User: The target is the catalytic chain of ferredoxin-thioredoxin reductase.

Target sequence: MTSENQNKKLEAMKNFAEQYAKRTDTYFCSEPSVTAVVIQGLAQHKEELGAPLCPCRYYEDKEAEVKNTFWNCPCVPMRERKECHCMLFITPDNEFAGEKQEISWEDLQGVK

Starting minibinder: QPSVAEMFEEVFELAVRVIEAAARSGRPLSRRERRLLRLLIRIYRMYRENGIEKVNDPFVYALLRLFRRFLRRILRRLQ

A model of the two together, with the target as the first chain:
């Protein structure tokens, strides 16, 4: 995979996360570096597995989990209860919620 | 490369050292720094519940390296 293809997957995941936070009235972490690491983890899973399987848990069989979709972002717990185990989408009453539903390219790429 | 478990231990020990350094120096942790420590603890609990210790994944190492860098910066401020 080329770095240009990796950047397109990262951009797609950034755009998804920003749109989804806005749609669900959730916010990114008060520390944008946490948001950046999670978005990069989702993009890497999308590249490697073909779907944005949650990066924040252990799986016995990632291919099986991708097929059943439960932990593909936005995962069932997030869709049903606004429960994000990665601290990517955070309800505003949570102390770790930041004020933003967007992340700059500088913050997103500075996590390397 | 250290294991995920070894990285968690290192990060947690750094957090303890930050707390001790703040007490010895008489220089309080800022509101942001205290929130970072609580965030680390919350993420640690959730990741343990999710079995993340068993994951050999660049994401986990990137997250732990991020927290290690934050804690080292705070520790240097307190010295």
């Amino acid at each position: 995979m080329t770095s240009e293809n990796q950047n397109k997957k990262l951009e797609a995941m950034k755009n998804f996360a920003e749109q989804y936070a806005k749609r669900t009235d959730t916010y990114f972490c008060s520390e944008p570096s946490v948001t950046a690491v999670v978005i990069q983890g989702l993009a890497q899973h999308k590249e490697e597995l073909g779907a944005p399987l949650c990066p924040c848990r252990y799986y016995e069989d990632k291919e099986a989990e991708v097929k059943n979709t439960f932990w593909n972002c936005p995962c069932v717990p997030m869709r049903e209860r606004k429960e994000c185990h990665c601290m990517l989408f955070i309800t505003p009453d949570n102390e770790f919620a930041g004020e933003k539903q967007e992340i700059s390219w500088e913050d997103l790429q500075g996590v390397k | 490369q250290p294991s995920v478990a070894e990285m968690f231990e290192e990060v947690f020990e750094l957090a303890v050292r930050v707390i001790e350094a703040a007490a010895r120096s008489g220089r309080p942790l800022s509101r942001r720094e205290r929130r970072l420590l609580r965030l680390l603890i919350r993420i640690y609990r959730m990741y343990r519940e999710n079995g993340i210790e068993k994951v050999n994944d660049p994401f986990v190492y990137a997250l732990l390296r991020l927290f290690r860098r934050f804690l080292r910066r705070i520790l240097r401020r307190l010295q």

Model: All structures and binding outcomes here are computed predictions, not measurements.

User: What does glutamate in place of the binder's Tyr47 do to binding?

Model: It sharply weakens predicted binding. Both side chains reach from helix 2 to target Cys56, but the binder's Asn50 loses its hydrogen bond to target His85. A charged group is probably a poor stand-in for the aromatic ring.

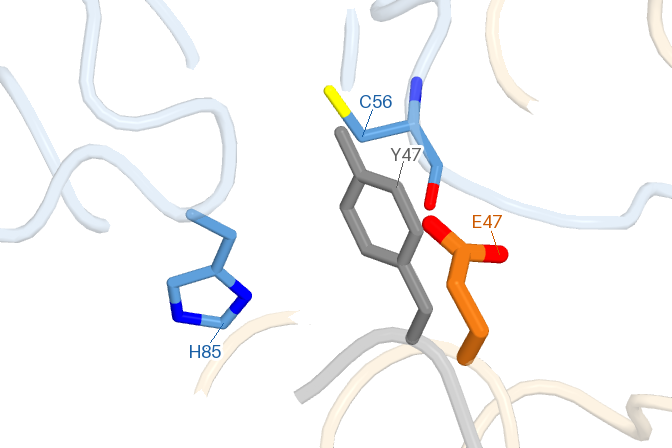
Glutamate in place of Tyr47 near target Cys56 and His85, with the old side chain gray, the new one orange and target residues blue. Each close-up shows one of several predicted models, with close polar atoms joined by dashes; the text goes by what most predictions agree on, which may be fewer bonds.

User: What happens if we go with leucine in place of Arg42?

Model: Predicted binding gets weaker. This helix 2 position keeps its contact with target Phe96 and adds Met87, but binder Asn50 lets go of target His85. The extra hydrophobic contact apparently cannot make up for the arginine.

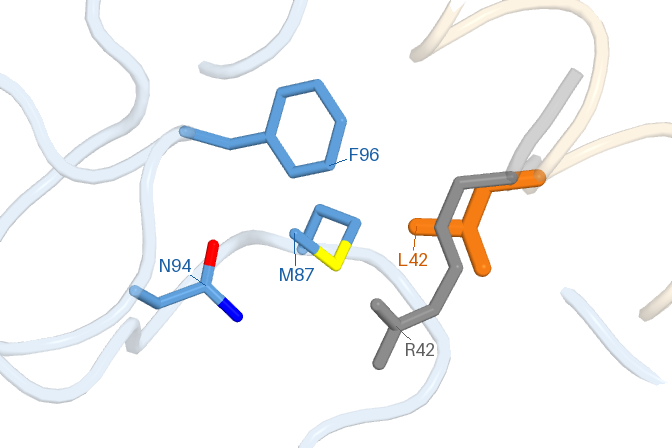
Leucine in place of Arg42, with target Met87, Asn94 and Phe96.

User: Rate valine in place of Ile52: helps, hurts, or neutral?

Model: It hurts, according to the prediction. From the binder's loop, isoleucine rests against target Cys56 and Arg57. Valine, one carbon smaller, makes no lasting contact, which suggests it lacks the reach.

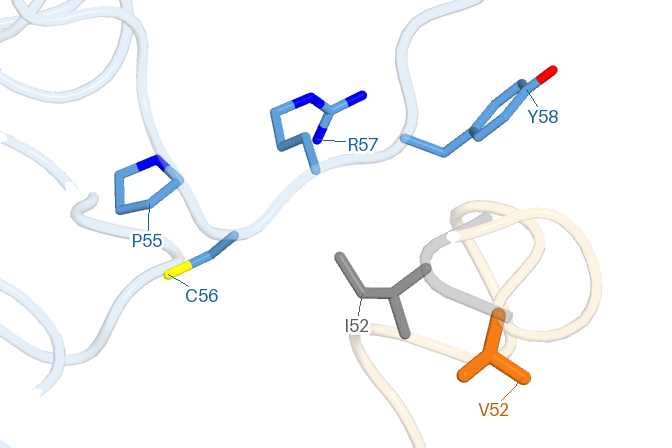
Valine in place of Ile52, with target Pro55, Cys56, Arg57 and Tyr58.

User: What's leucine in place of Phe67 likely to do?

Model: Likely diminish binding greatly. Phenylalanine, in helix 3, only grazes target Val34, and leucine loses even that. The binder also shifts, pulling its Arg42, Met46 and Tyr47 off their target partners, so the ring may support the binder's own shape.

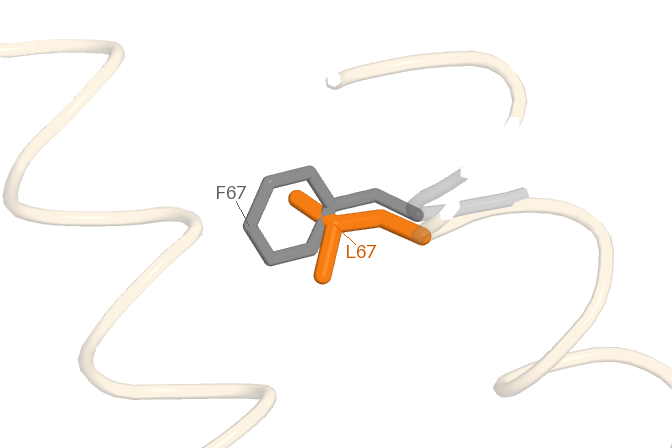
Leucine in place of Phe67, with the old binder laid onto the new pose and no target residue near enough to draw.

User: Is it true that arginine in place of Asn50 would leave binding unaffected?

Model: No, predicted binding drops steeply. Asparagine, in helix 2, hydrogen-bonds to target Arg57, His85 and the Cys56 backbone, while its own backbone pairs with Tyr58's. Arginine keeps only His85 and brings positive charge close to Arg57. The broken network and the repulsion probably both matter.

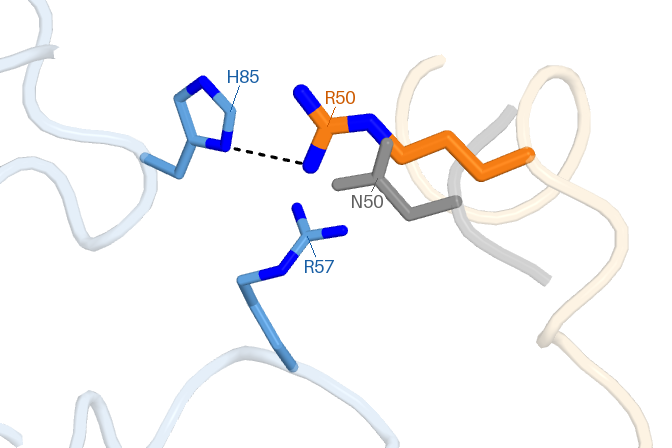
Arginine in place of Asn50 beside target Arg57 and His85, with the old binder laid onto the new pose.

User: Does alanine in place of Leu66 sacrifice binding strength?

Model: Yes, a great deal of predicted strength. Leucine, in helix 3, lies against target Ser33 and Val34, whereas alanine just brushes Ser33. Binder Leu63 picks up Val34, but that seemingly cannot fill the gap.

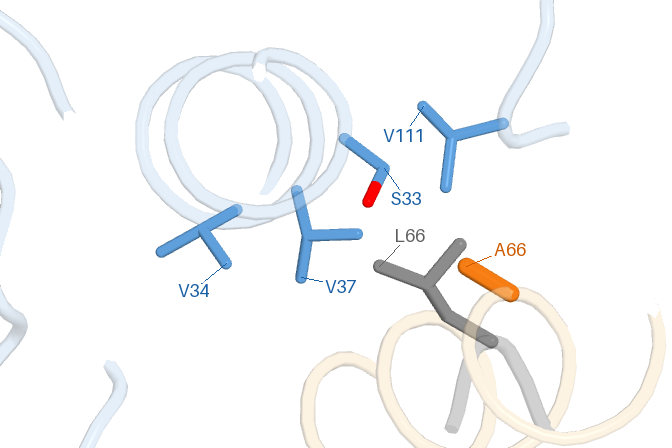
Alanine in place of Leu66, with target Ser33, Val34, Val37 and Val111.

User: What does leucine in place of Arg35 do?

Model: It weakens modelled binding considerably. Arginine, in helix 2, hydrogen-bonds to target Ser30 and leans on Phe96. Leucine touches Glu95 and Phe96 but cannot form that bond, a plausible reason for the loss.

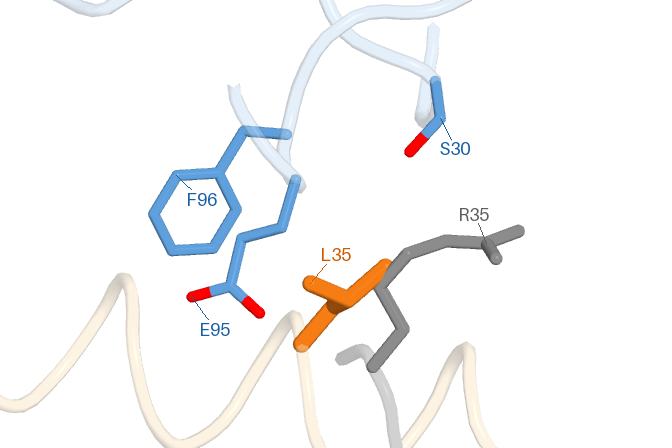
Leucine in place of Arg35, with target Ser30, Glu95 and Phe96.

User: What happens with arginine in place of Met46?

Model: Predicted binding improves, and this design becomes the current lead. Methionine, in helix 2, simply rests on target His85. Arginine preserves that contact and adds a hydrogen bond to the same residue, which probably explains the gain.

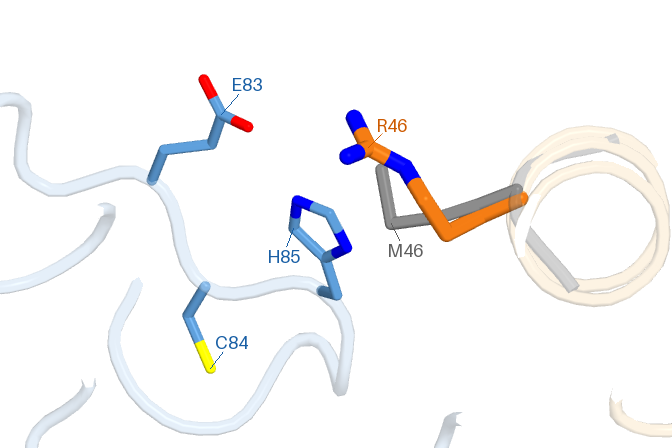
Arginine in place of Met46, with target Glu83, Cys84 and His85.

User: With Arg46 present, how does alanine in place of Leu66 rate?

Model: It hurts predicted binding badly, as before. The contacts with target Ser33 and Val34 dwindle to a light touch on Ser33, and binder Arg46 and Asn50 both lose their hydrogen bonds to target His85. Leucine's bulk may help seat the whole interface.

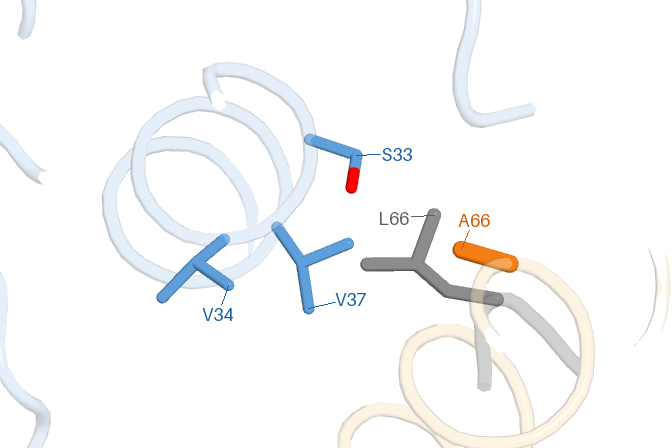
Alanine in place of Leu66, with target Ser33, Val34 and Val37.

User: What's lysine in place of Phe70 likely to do?

Model: Likely enhance binding, so it joins Arg46 in the current lead. Phenylalanine, in helix 3, hardly meets target Glu31 and Ser33. Lysine forms a salt bridge with Glu31, and binder Leu39 now touches that glutamate too. Positive charge seems to suit this acidic spot.

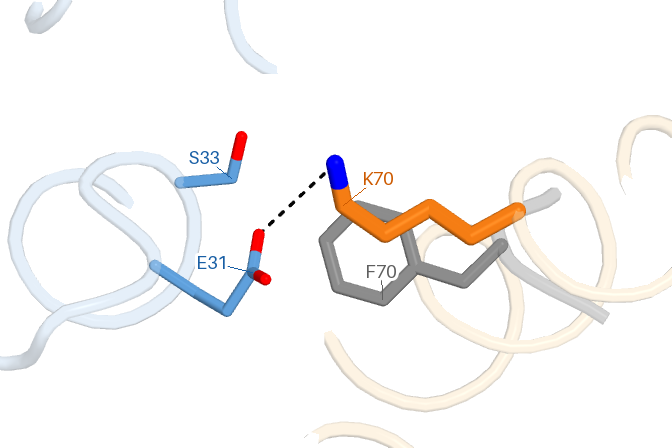
Lysine in place of Phe70, with target Glu31 and Ser33.

User: Would methionine in place of Arg32 leave binding unaffected?

Model: No, binding is expected to fall a long way. Arginine makes its own salt bridge from helix 2 to target Glu31. Uncharged methionine finds no steady partner, and binder Leu36 also leaves Glu31. Lys70 apparently does not make this arginine dispensable.

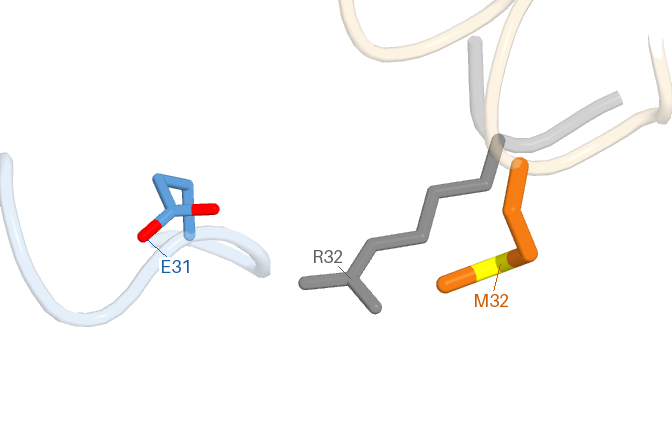
Methionine in place of Arg32, with target Glu31.

User: Does valine in place of Tyr47 sacrifice strength?

Model: Yes, the predicted loss is large. Tyrosine reaches target Cys56, while the short valine holds no target contact. Together with the glutamate result, this suggests the position needs both reach and a broad, uncharged surface.

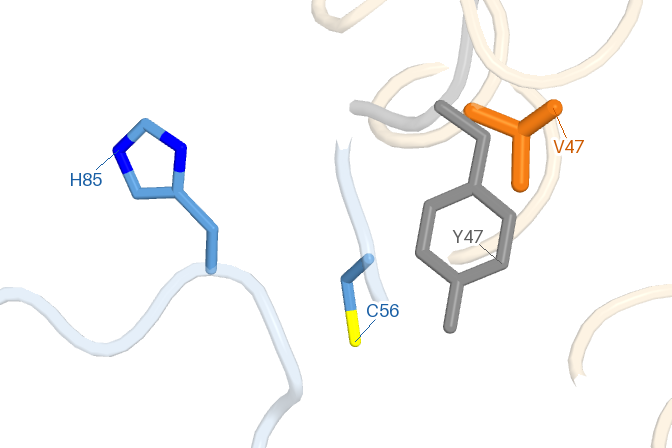
Valine in place of Tyr47, with target Cys56 and His85.

User: What does isoleucine in place of Leu39 do?

Model: It greatly weakens predicted binding. Leucine, in helix 2, nestles among target Cys29, Glu31 and Phe96. Isoleucine trades Glu31 for Met87, and the salt bridge from binder Arg32 to target Glu31 disappears. Branching closer to the backbone may unsettle the neighboring contacts.

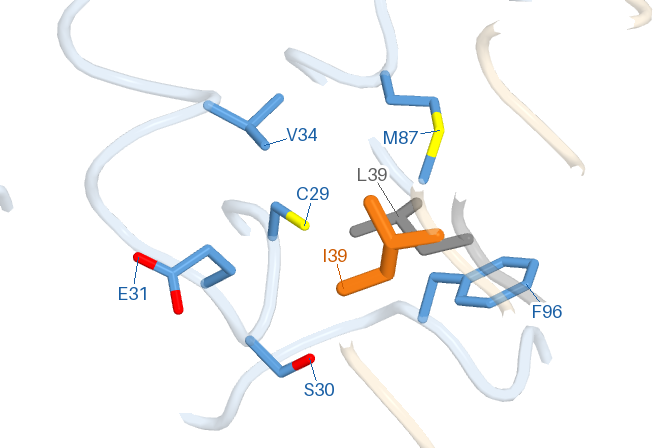
Isoleucine in place of Leu39, with target Cys29, Ser30, Glu31, Val34, Met87 and Phe96.

User: What happens if we go with proline in place of Lys70?

Model: Modelled binding gets much weaker. Lysine's salt bridge to target Glu31 vanishes, and proline makes no stable contact of its own. Lacking a backbone amide hydrogen, it may also distort helix 3.

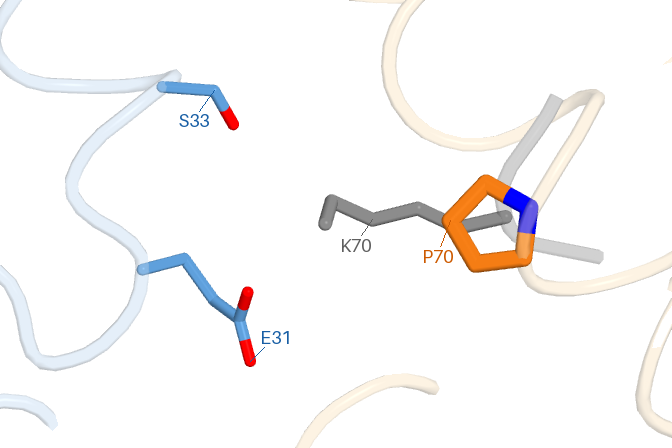
Proline in place of Lys70, with target Glu31 and Ser33.

User: Rate glutamate in place of Arg42.

Model: It hurts predicted binding. Glutamate still touches target Phe96, but binder Arg32 loses its salt bridge to target Glu31. Since leucine also keeps Phe96 and fares worse, arginine's length or positive charge may matter, though the contacts don't settle which.

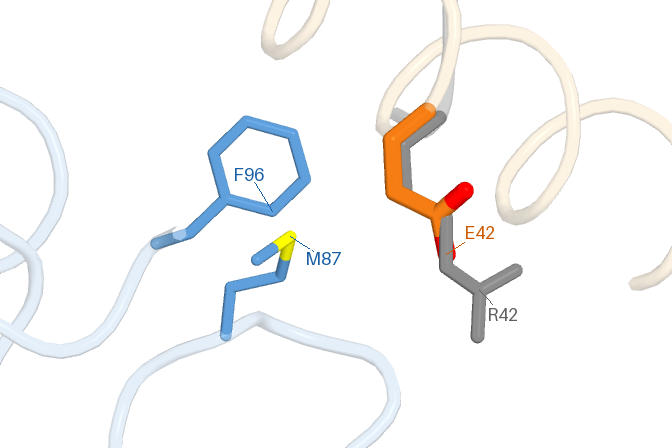
Glutamate in place of Arg42, with target Met87 and Phe96.

User: What's methionine in place of Leu63 likely to do?

Model: Likely enhance binding, making this design the current lead. From helix 3, leucine contacts target Val37, while methionine spans both Val34 and Val37. Its longer, flexible chain probably covers this hydrophobic patch more fully.

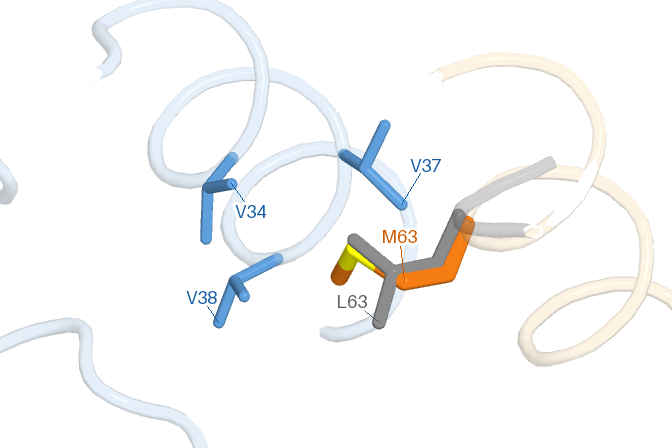
Methionine in place of Leu63, with target Val34, Val37 and Val38.

User: Which design is best overall?

Model: The one carrying Arg46, Met63 and Lys70. It is predicted to bind far better than the starting design, with a confidently modelled interface.

Final sequence: QPSVAEMFEEVFELAVRVIEAAARSGRPLSRRERRLLRLLIRIYRRYRENGIEKVNDPFVYAMLRLFRRKLRRILRRLQ

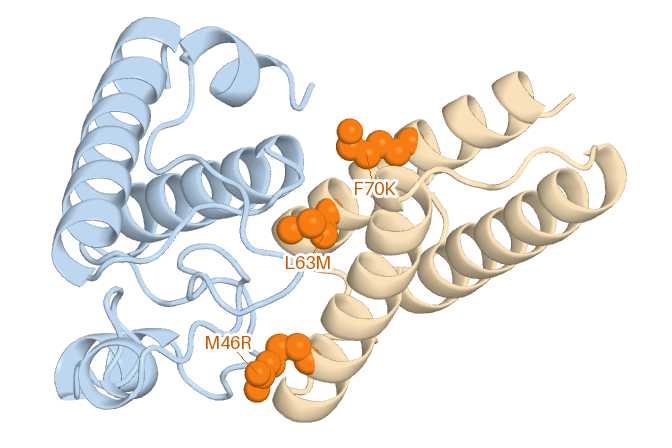
The final complex, with the target pale blue, the binder pale orange and side chains that differ from the start as orange spheres.

User: What does this target want from a binder?

Model: The predictions favor positive charge around target Glu31, supplied by binder Arg32 and Lys70. Nearby, they favor binder Arg35 bonding to target Ser30, with Leu39 and Arg42 against target Phe96.

Target His85 and the Cys56 to Tyr58 loop call for hydrogen bonds from binder Arg46 and Asn50, backed by the bulk of Tyr47 and Ile52. Around target Val34 and Val37, the preference is for sizeable hydrophobic side chains: binder Met63, Leu66 and Phe67. Binder Phe59 also covers this patch, and Arg38 pairs with target Glu95, though neither is tested by replacement.

The predictions argue against shrinking the packing residues, giving up the arginines at 32, 35 or 42, putting isoleucine at 39 or proline at 70, and placing positive charge at 50, beside target Arg57.